# A helical minibinder against L-threonylcarbamoyladenylate synthase

A phenylalanine near the end of the target's chain marked this site, lying on a strand beside a patch of leucine, isoleucine and methionine, with arginines around the rim. The target was L-threonylcarbamoyladenylate synthase from a Saprospiraceae bacterium, possibly a single domain of it. All structures and binding effects described here were computed, and none was measured.

Target sequence: MQNYLDDLNFVADLLLDNKVILSPTDTVWGLGCNAMSQIAVNKIYEIKQRDSDKPFILLVNSIEQLKKYIKHVHPRIETLIHFHQRPLSIVYEANGHLPTYLKNKDNTVAIRVTKNQMLIDLINKINQPLVSTSANIQGSPTPSKYEEVQSNILEKVDYIFKSERKSQDSNPPSMLIKFDEEGELIFLRK

Starting binder: SDEELARELQTAIDMAKLYLLFMIAEIPERAGRMTPEQLRERVQDAIDFARELIRLLEEFEEEEDLEEAIEKLQELLERYQERRRRRR

A model of the two together, with the target as the first chain:
Amino acid sequence: MQNYLDDLNFVADLLLDNKVILSPTDTVWGLGCNAMSQIAVNKIYEIKQRDSDKPFILLVNSIEQLKKYIKHVHPRIETLIHFHQRPLSIVYEANGHLPTYLKNKDNTVAIRVTKNQMLIDLINKINQPLVSTSANIQGSPTPSKYEEVQSNILEKVDYIFKSERKSQDSNPPSMLIKFDEEGELIFLRK
Amino acid sequence: SDEELARELQTAIDMAKLYLLFMIAEIPERAGRMTPEQLRERVQDAIDFARELIRLLEEFEEEEDLEEAIEKLQELLERYQERRRRRR
């Protein structure tokens, strides 16, 4: 069992109680919540001042969990997820197990299988996908490190992770891709 | 700044690596639905892309020109994406 500076059982209880967290991720610091909590998702839209018709990326802990929410994962996609070194988000056609507020109008959803062990362990404890989005108000620059997160965001979240606050690492956002009707890879975000 | 260029180079390399992995990963999935000629073509594309990618990385290691490396990697990716779009 990993020893984390943050008590993940306590954080999991908060997430299951419709709370919003600010955490380090495999990319940038992010606002997160239990994906199945419409209350918490709405809080994140309010904090970011973001249009509710622009869904967030979901984090899952494994390809097994991914398969619970999408219609099909082709073997080539599993290969990409397994061997790609940078954080990778892929747009999928959702099956019937995700609420409408998590999906685009065309019934698609962007999901990342996270390789960040702390997030994997947290997602295991809540057993639901985690909403993840950058810790900025719509239109403001994405913070690259903890000290760049605006105080009005810090004041509105229910829990702020203690780990990695002093990190000066600057990780880019995940790559975002989809596959067209012919199965060709399309880069949506570099 | 050099820091921004270094990030852009890393992004270009990551995109090329992902695309090569995609080209390789699709071959076994599609092999039963391809003619031998189509299969050879797909294998050859992956090989050619990998060779060009290695050459570009070797040139960067030797010359260390960030802007040139970024441009060449982007052009390589675009060429192969266009080549694959033109196939029917």

The binder's first helix lay across the site, with its Leu18 against the target's Leu88, Met175, Ile177, Leu185 and that phenylalanine, Phe187. Each variant carried several swaps in the binder and was compared with the reference, the best design up to then.

## The polar rim and the central leucine

The first variant had arginine in place of Gln10, asparagine in place of Arg30 and methionine in place of Arg42. Its predicted binding was about unchanged. Positions 10 and 42 had only grazed the target, and Asn30 gave up a hydrogen bond to the backbone of target Glu182, which was apparently dispensable.

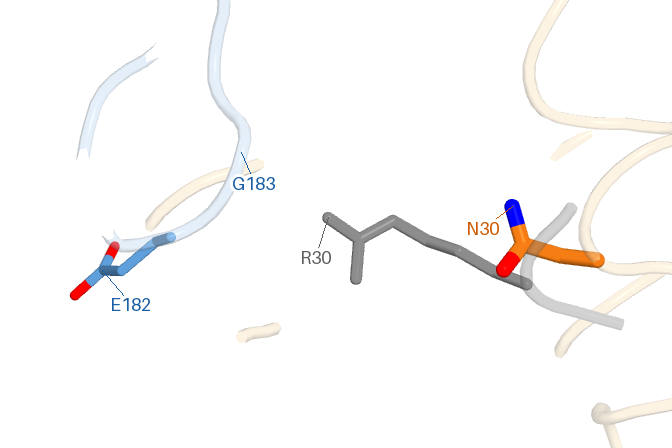
Asparagine (new, orange) in place of Arg30 (old, gray), with target Glu182 and Gly183 in blue. In every panel, a dashed line is a polar contact in that particular model; the text follows the consensus of the predictions, so the two can differ.

With asparagine in place of Asp14, glutamine in place of Glu29 and lysine in place of Arg30, the binder was predicted to bind more weakly. The neutral amides lost the acids' salt bridges to target Arg86 and Arg76, and Lys30 made no steady contact. Losing both charge pairs together was a plausible cause.

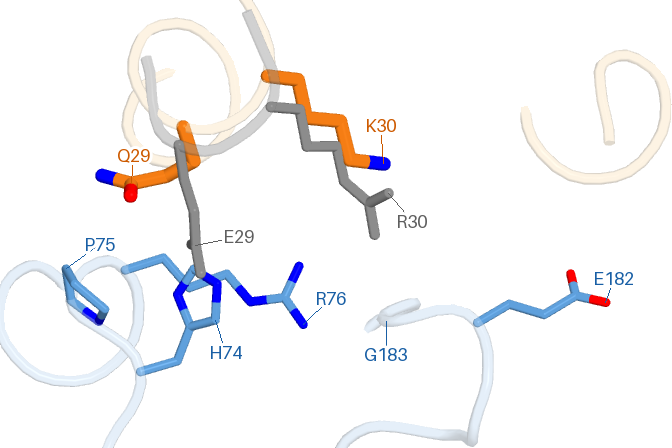
Glutamine in place of Glu29 and lysine in place of Arg30, near target His74, Arg76 and Glu182.

Tryptophan in place of Asp14 and tyrosine in place of Leu18 gave much weaker predicted binding. No reliable pose emerged, so I could only infer that the bulky rings crowded the hydrophobic patch, or that the bridge to target Arg86 was missed.

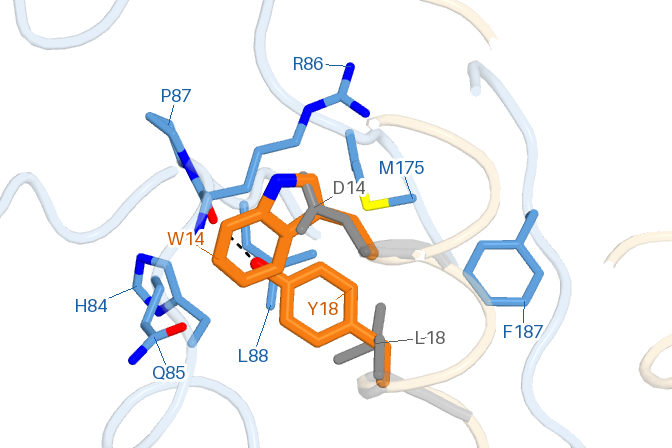
Tyrosine in place of Leu18 and tryptophan in place of Asp14, near target Arg86, Leu88, Met175 and Phe187.

A variant with asparagine in place of Asp14, lysine in place of Leu18 and aspartate in place of Glu29 was predicted to bind far more weakly. Its placement was also uncertain. Burying a lysine among hydrophobic side chains is costly, which made that swap my main suspect.

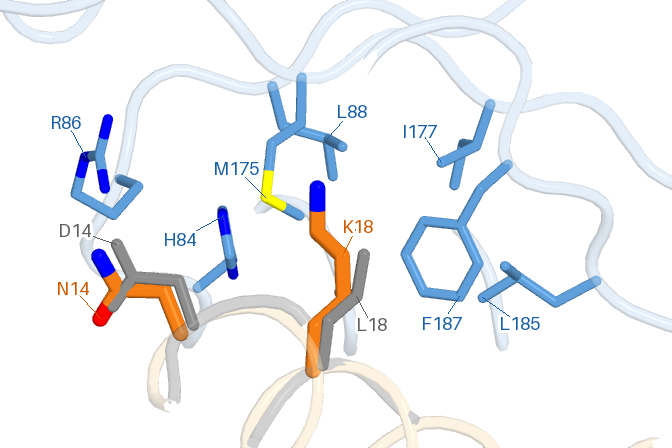
Lysine in place of Leu18 and asparagine in place of Asp14, laid onto the earlier pose near target Arg86, Leu88 and Ile177.

Next came serine in place of Lys17, isoleucine in place of Glu26 and methionine in place of Leu77, and predicted binding weakened. Ile26 removed a like charge near target Glu184 and packed against target Arg76. However, Ser17 lost a hydrogen bond to target Gln85, and Met77, on the third helix, only brushed target Phe187, which the leucine had rested against.

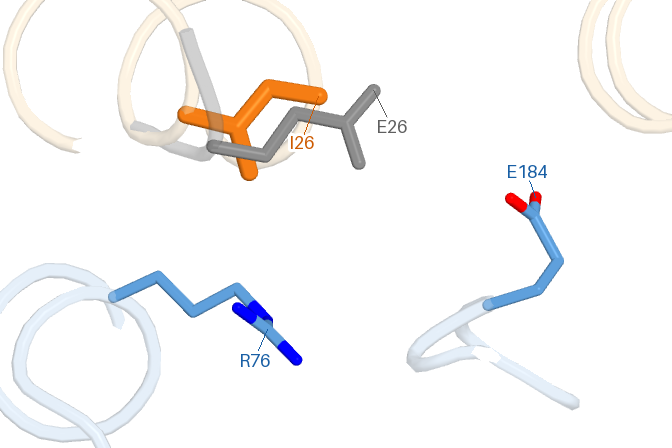
Isoleucine in place of Glu26, with target Arg76 and Glu184.

## Beside the target's Phe187

Arginine in place of Met15, with proline in place of Glu64, was predicted to bind more tightly, and this variant became the reference. Arg15 still lay against target Phe187, as its long aliphatic stem allows, but no longer against Lys190. Binder Thr11 gained a hydrogen bond to target Arg86, and binder Asp14 reached target Met175. Pro64 sat in a loop without steady target contact and may have stiffened it; I could not credit either swap alone.

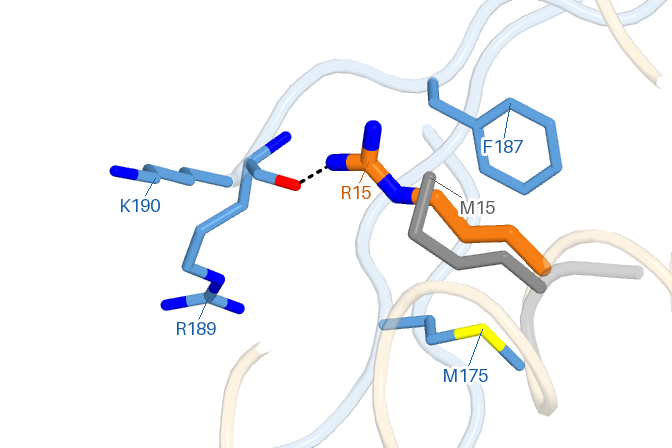
Arginine in place of Met15, with target Met175, Phe187, Arg189 and Lys190.

Aspartate in place of Glu8, lysine in place of Arg15 and lysine in place of Arg30 made little difference to the prediction. Position 8 stayed off the target. Lys15 kept the packing on target Phe187 and hydrogen-bonded to the backbone of Arg189, while Lys30 lost the bond to the backbone of Glu182.

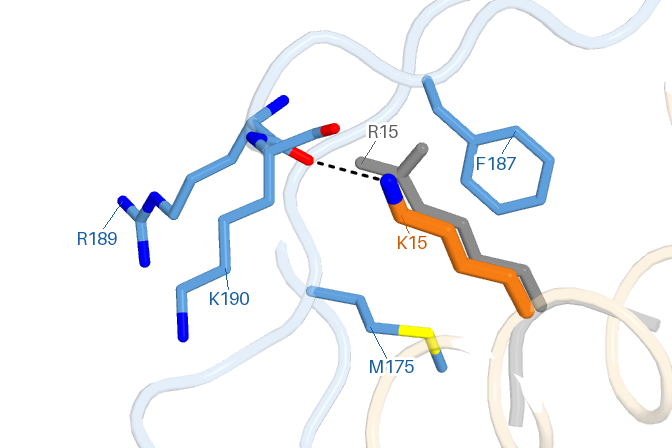
Lysine in place of Arg15, near target Phe187 and Arg189.

## Facing the target's Arg86 and Arg76

The binder with aspartate in place of Thr11, methionine in place of Pro28 and aspartate in place of Glu29 was predicted to bind more tightly. It took over as the reference. Asp11 turned a hydrogen bond with target Arg86 into a salt bridge, joining binder Asp14 on that arginine. The shorter Asp29 kept its bridge to target Arg76 and also packed against Pro75. Met28 made no steady contact, though removing a proline may have steadied the helix. Any of these could have contributed.

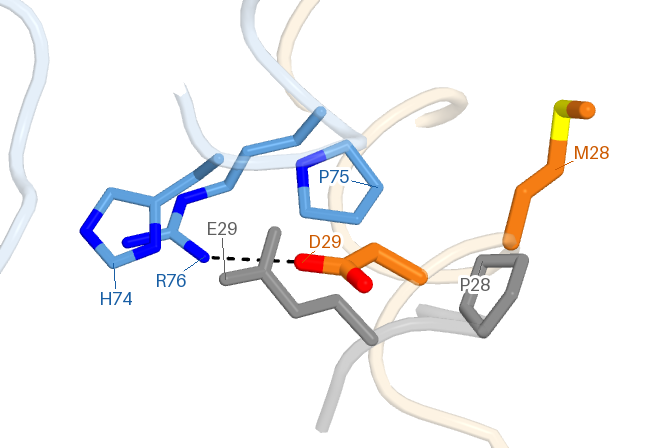
Aspartate in place of Glu29 and methionine in place of Pro28, beside target His74, Pro75 and Arg76.

Serine in place of Asp29 and glutamine in place of Arg30 left predicted binding about level. Both new residues merely skimmed the target, but binder Glu26 picked up the salt bridge to target Arg76, perhaps compensating.

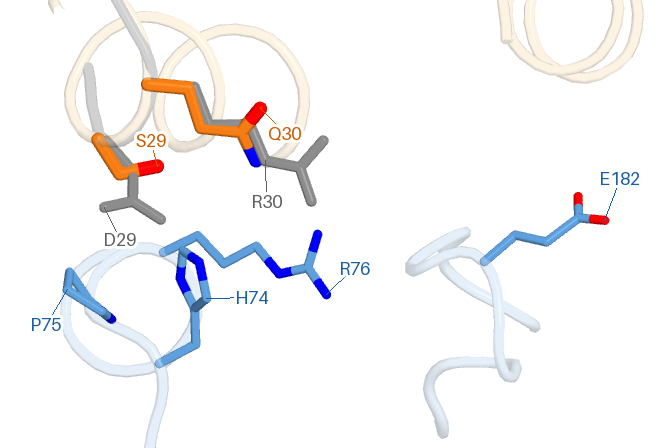
Serine in place of Asp29 and glutamine in place of Arg30, near target His74, Pro75 and Arg76.

Arginine in place of Tyr19 and tyrosine in place of Asp29 produced a binder predicted to bind more weakly. Tyr29 lay against target His74, Pro75 and Arg76, with binder Glu26 again supplying the bridge. Arg19 paired with target Glu184 but lost the tyrosine's packing on Phe187, and binder Leu77 left that ring too. The new charge pair may not have repaid the lost packing.

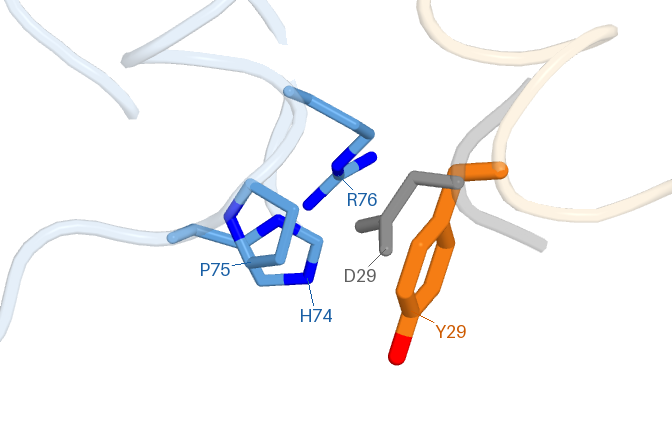
Tyrosine in place of Asp29, with target His74, Pro75 and Arg76.

## The hydrophobic face and its edges

For histidine in place of Arg15, phenylalanine in place of Leu18 and serine in place of Ala25, the prediction was weaker binding. His15 and Ser25 retained their predecessors' partners, and Phe18 additionally reached target Leu80 and His84. Yet binder Tyr19 came off target Phe187, and binder Asp29 lost its salt bridge, suggesting that the larger ring displaced the helix.

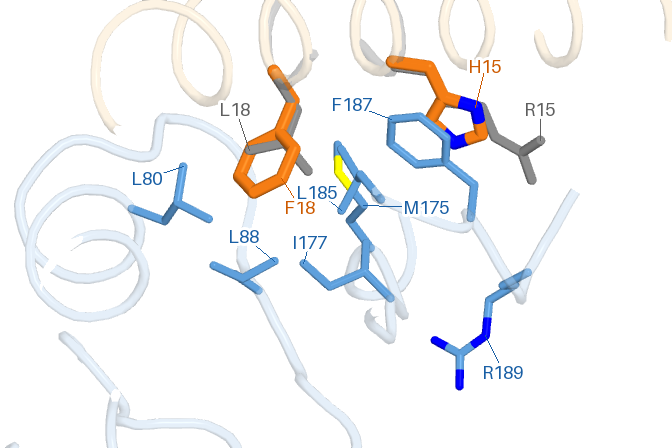
Phenylalanine in place of Leu18 and histidine in place of Arg15, among target Leu80, Leu88, Met175 and Phe187.

With isoleucine in place of Asp14 and tryptophan in place of Ala25, predicted binding fell sharply. Ile14 could not form a salt bridge with target Arg86. Where the alanine had fitted against target Arg76 and Thr79, Trp25 met Arg76 and Leu80. Binder Leu18 drew away from target Leu88 and Met175, as though the indole had wedged the helix aside.

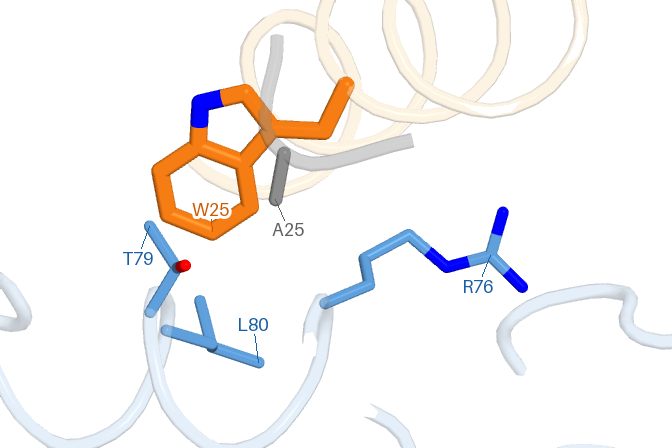
Tryptophan in place of Ala25, with target Arg76, Thr79 and Leu80.

Glutamate in place of Arg15 and glutamate in place of Asp29 were predicted to bind about as tightly as the reference. Glu15 still packed on target Phe187 and formed a salt bridge with Arg189, while Glu29 kept the bridge to target Arg76. Position 15 seemed to accept either charge on a long side chain.

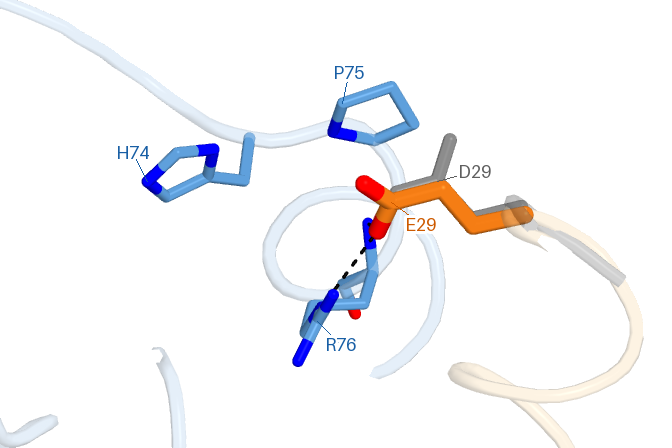
Glutamate in place of Asp29, beside target His74, Pro75 and Arg76.

## Around the target's Phe179 and Leu185

The variant with valine in place of Phe22, glutamine in place of Glu26 and tyrosine in place of Arg88 was predicted to bind much more weakly. Val22 touched target Leu80 and Phe179 but fell short of Glu184 and Leu185, probably leaving the space underfilled. Gln26 hydrogen-bonded to the backbone of target Gly183, but the binder's last residue lost its salt bridge to target Glu182.

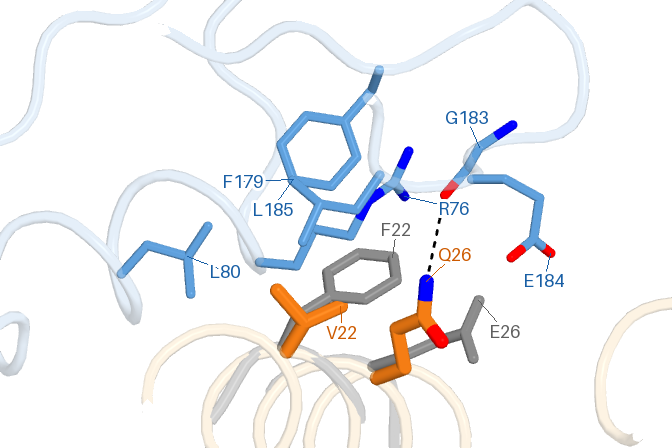
Valine in place of Phe22 and glutamine in place of Glu26, near target Leu80, Phe179, Gly183 and Leu185.

Isoleucine in place of Lys17, threonine in place of Leu21 and tryptophan in place of Phe22 weakened predicted binding. Position 17 had little contact to lose. The smaller Thr21 let go of target Phe83, while Trp22 spread toward target Arg76 and Ile77 and left Glu184. Either a gap or crowding could have been responsible.

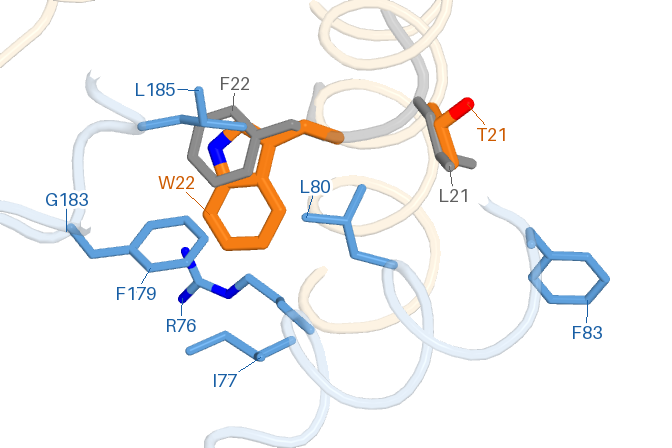
Tryptophan in place of Phe22 and threonine in place of Leu21, near target Ile77, Leu80, Phe83 and Phe179.

Weaker binding was predicted for isoleucine in place of Leu18, leucine in place of Phe22 and glutamine in place of Arg88. Ile18 lost target Leu88, Ile177 and Leu185, Leu22 lost target Leu80 and Glu184, and Gln88 could not keep the salt bridge to target Glu182. Shape appeared to matter here as well as hydrophobicity.

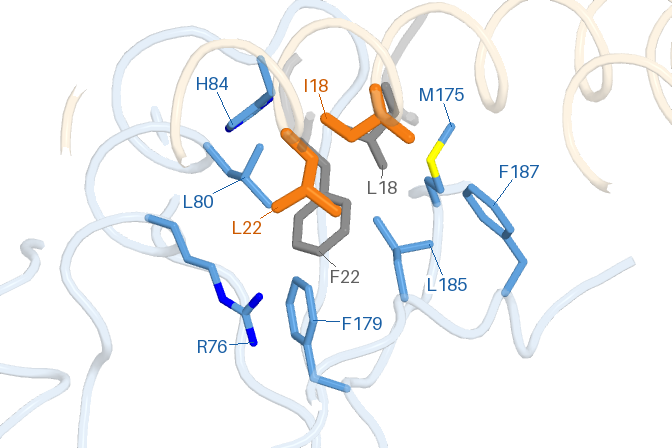
Isoleucine in place of Leu18 and leucine in place of Phe22, among target Leu80, Met175, Phe179 and Leu185.

Valine in place of Arg15 with isoleucine in place of Phe22 was predicted to bind far more weakly. There was no dependable pose to explain it, although both β-branched residues are shorter than those they replaced and less suited to a helix.

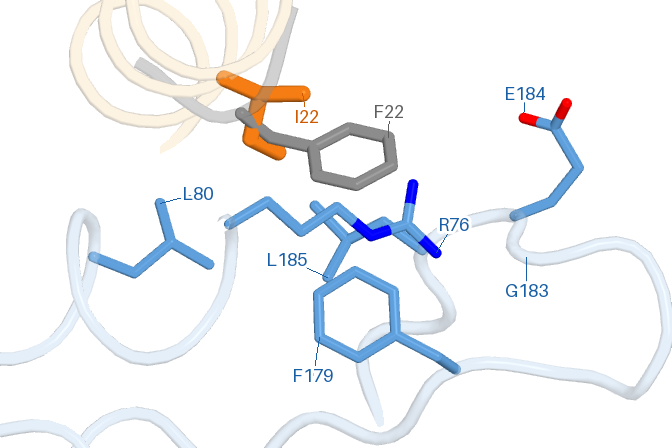
Isoleucine in place of Phe22, near target Leu80, Phe179 and Leu185.

Lysine in place of Arg15 and lysine in place of Arg30 scarcely moved the prediction. Lys15 preserved the packing on target Phe187, and Lys30 sat near the like charge of target Arg76 without evident cost.

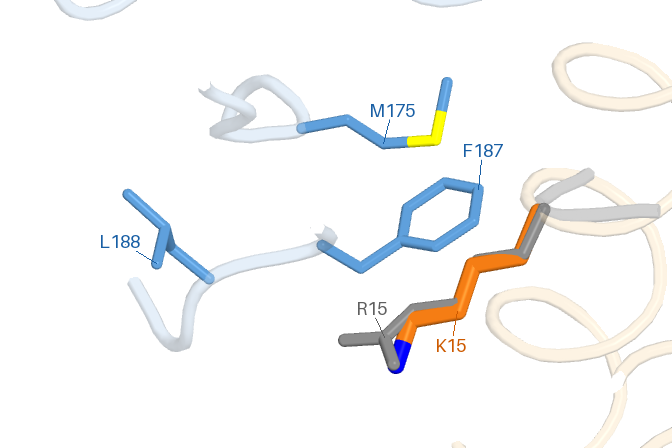
Lysine in place of Arg15, with target Met175, Phe187 and Leu188.

## The interface as a whole

The best design carried Asp11, Arg15, Met28, Asp29 and Pro64. It was predicted to bind far more tightly than the starting binder, with a confidently modelled interface.

Final binder: SDEELARELQDAIDRAKLYLLFMIAEIMDRAGRMTPEQLRERVQDAIDFARELIRLLEEFEEEPDLEEAIEKLQELLERYQERRRRRR

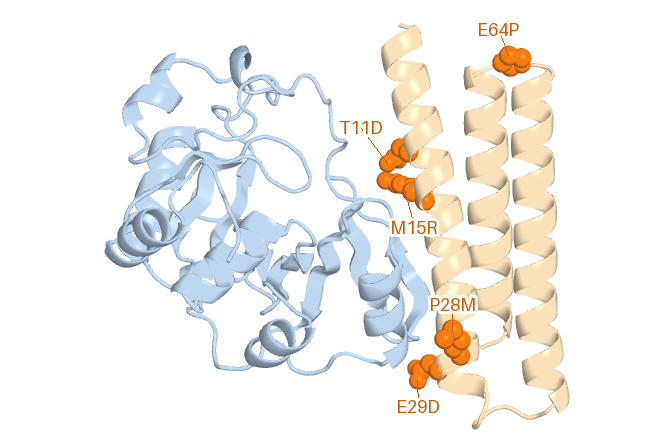
The final complex, with the target pale blue, the binder pale orange and side chains that differ from the start as orange spheres.

The predictions favored a closely fitted hydrophobic face on the binder: Leu18 on the patch around target Ile177, Phe22 against target Phe179 and Leu185, Leu21 against target Phe83, and a small Ala25 beside target Thr79. Target Phe187 was covered by binder Tyr19, Leu77 and a long side chain of either charge at position 15.

At the rim they favored acids at binder positions 11 and 14 for target Arg86, and an acid at 29, or alternatively 26, for target Arg76. Binder Arg84 and Arg88 paired with target Glu184 and Glu182, while position 30 was tolerant.

No swap was tested alone, but every variant that altered Asp14, Leu18, Phe22 or Ala25 was predicted to bind more weakly. The predictions thus argued against removing the acid at 14, adding charge or bulk at 18, resizing the ring at 22, or enlarging position 25.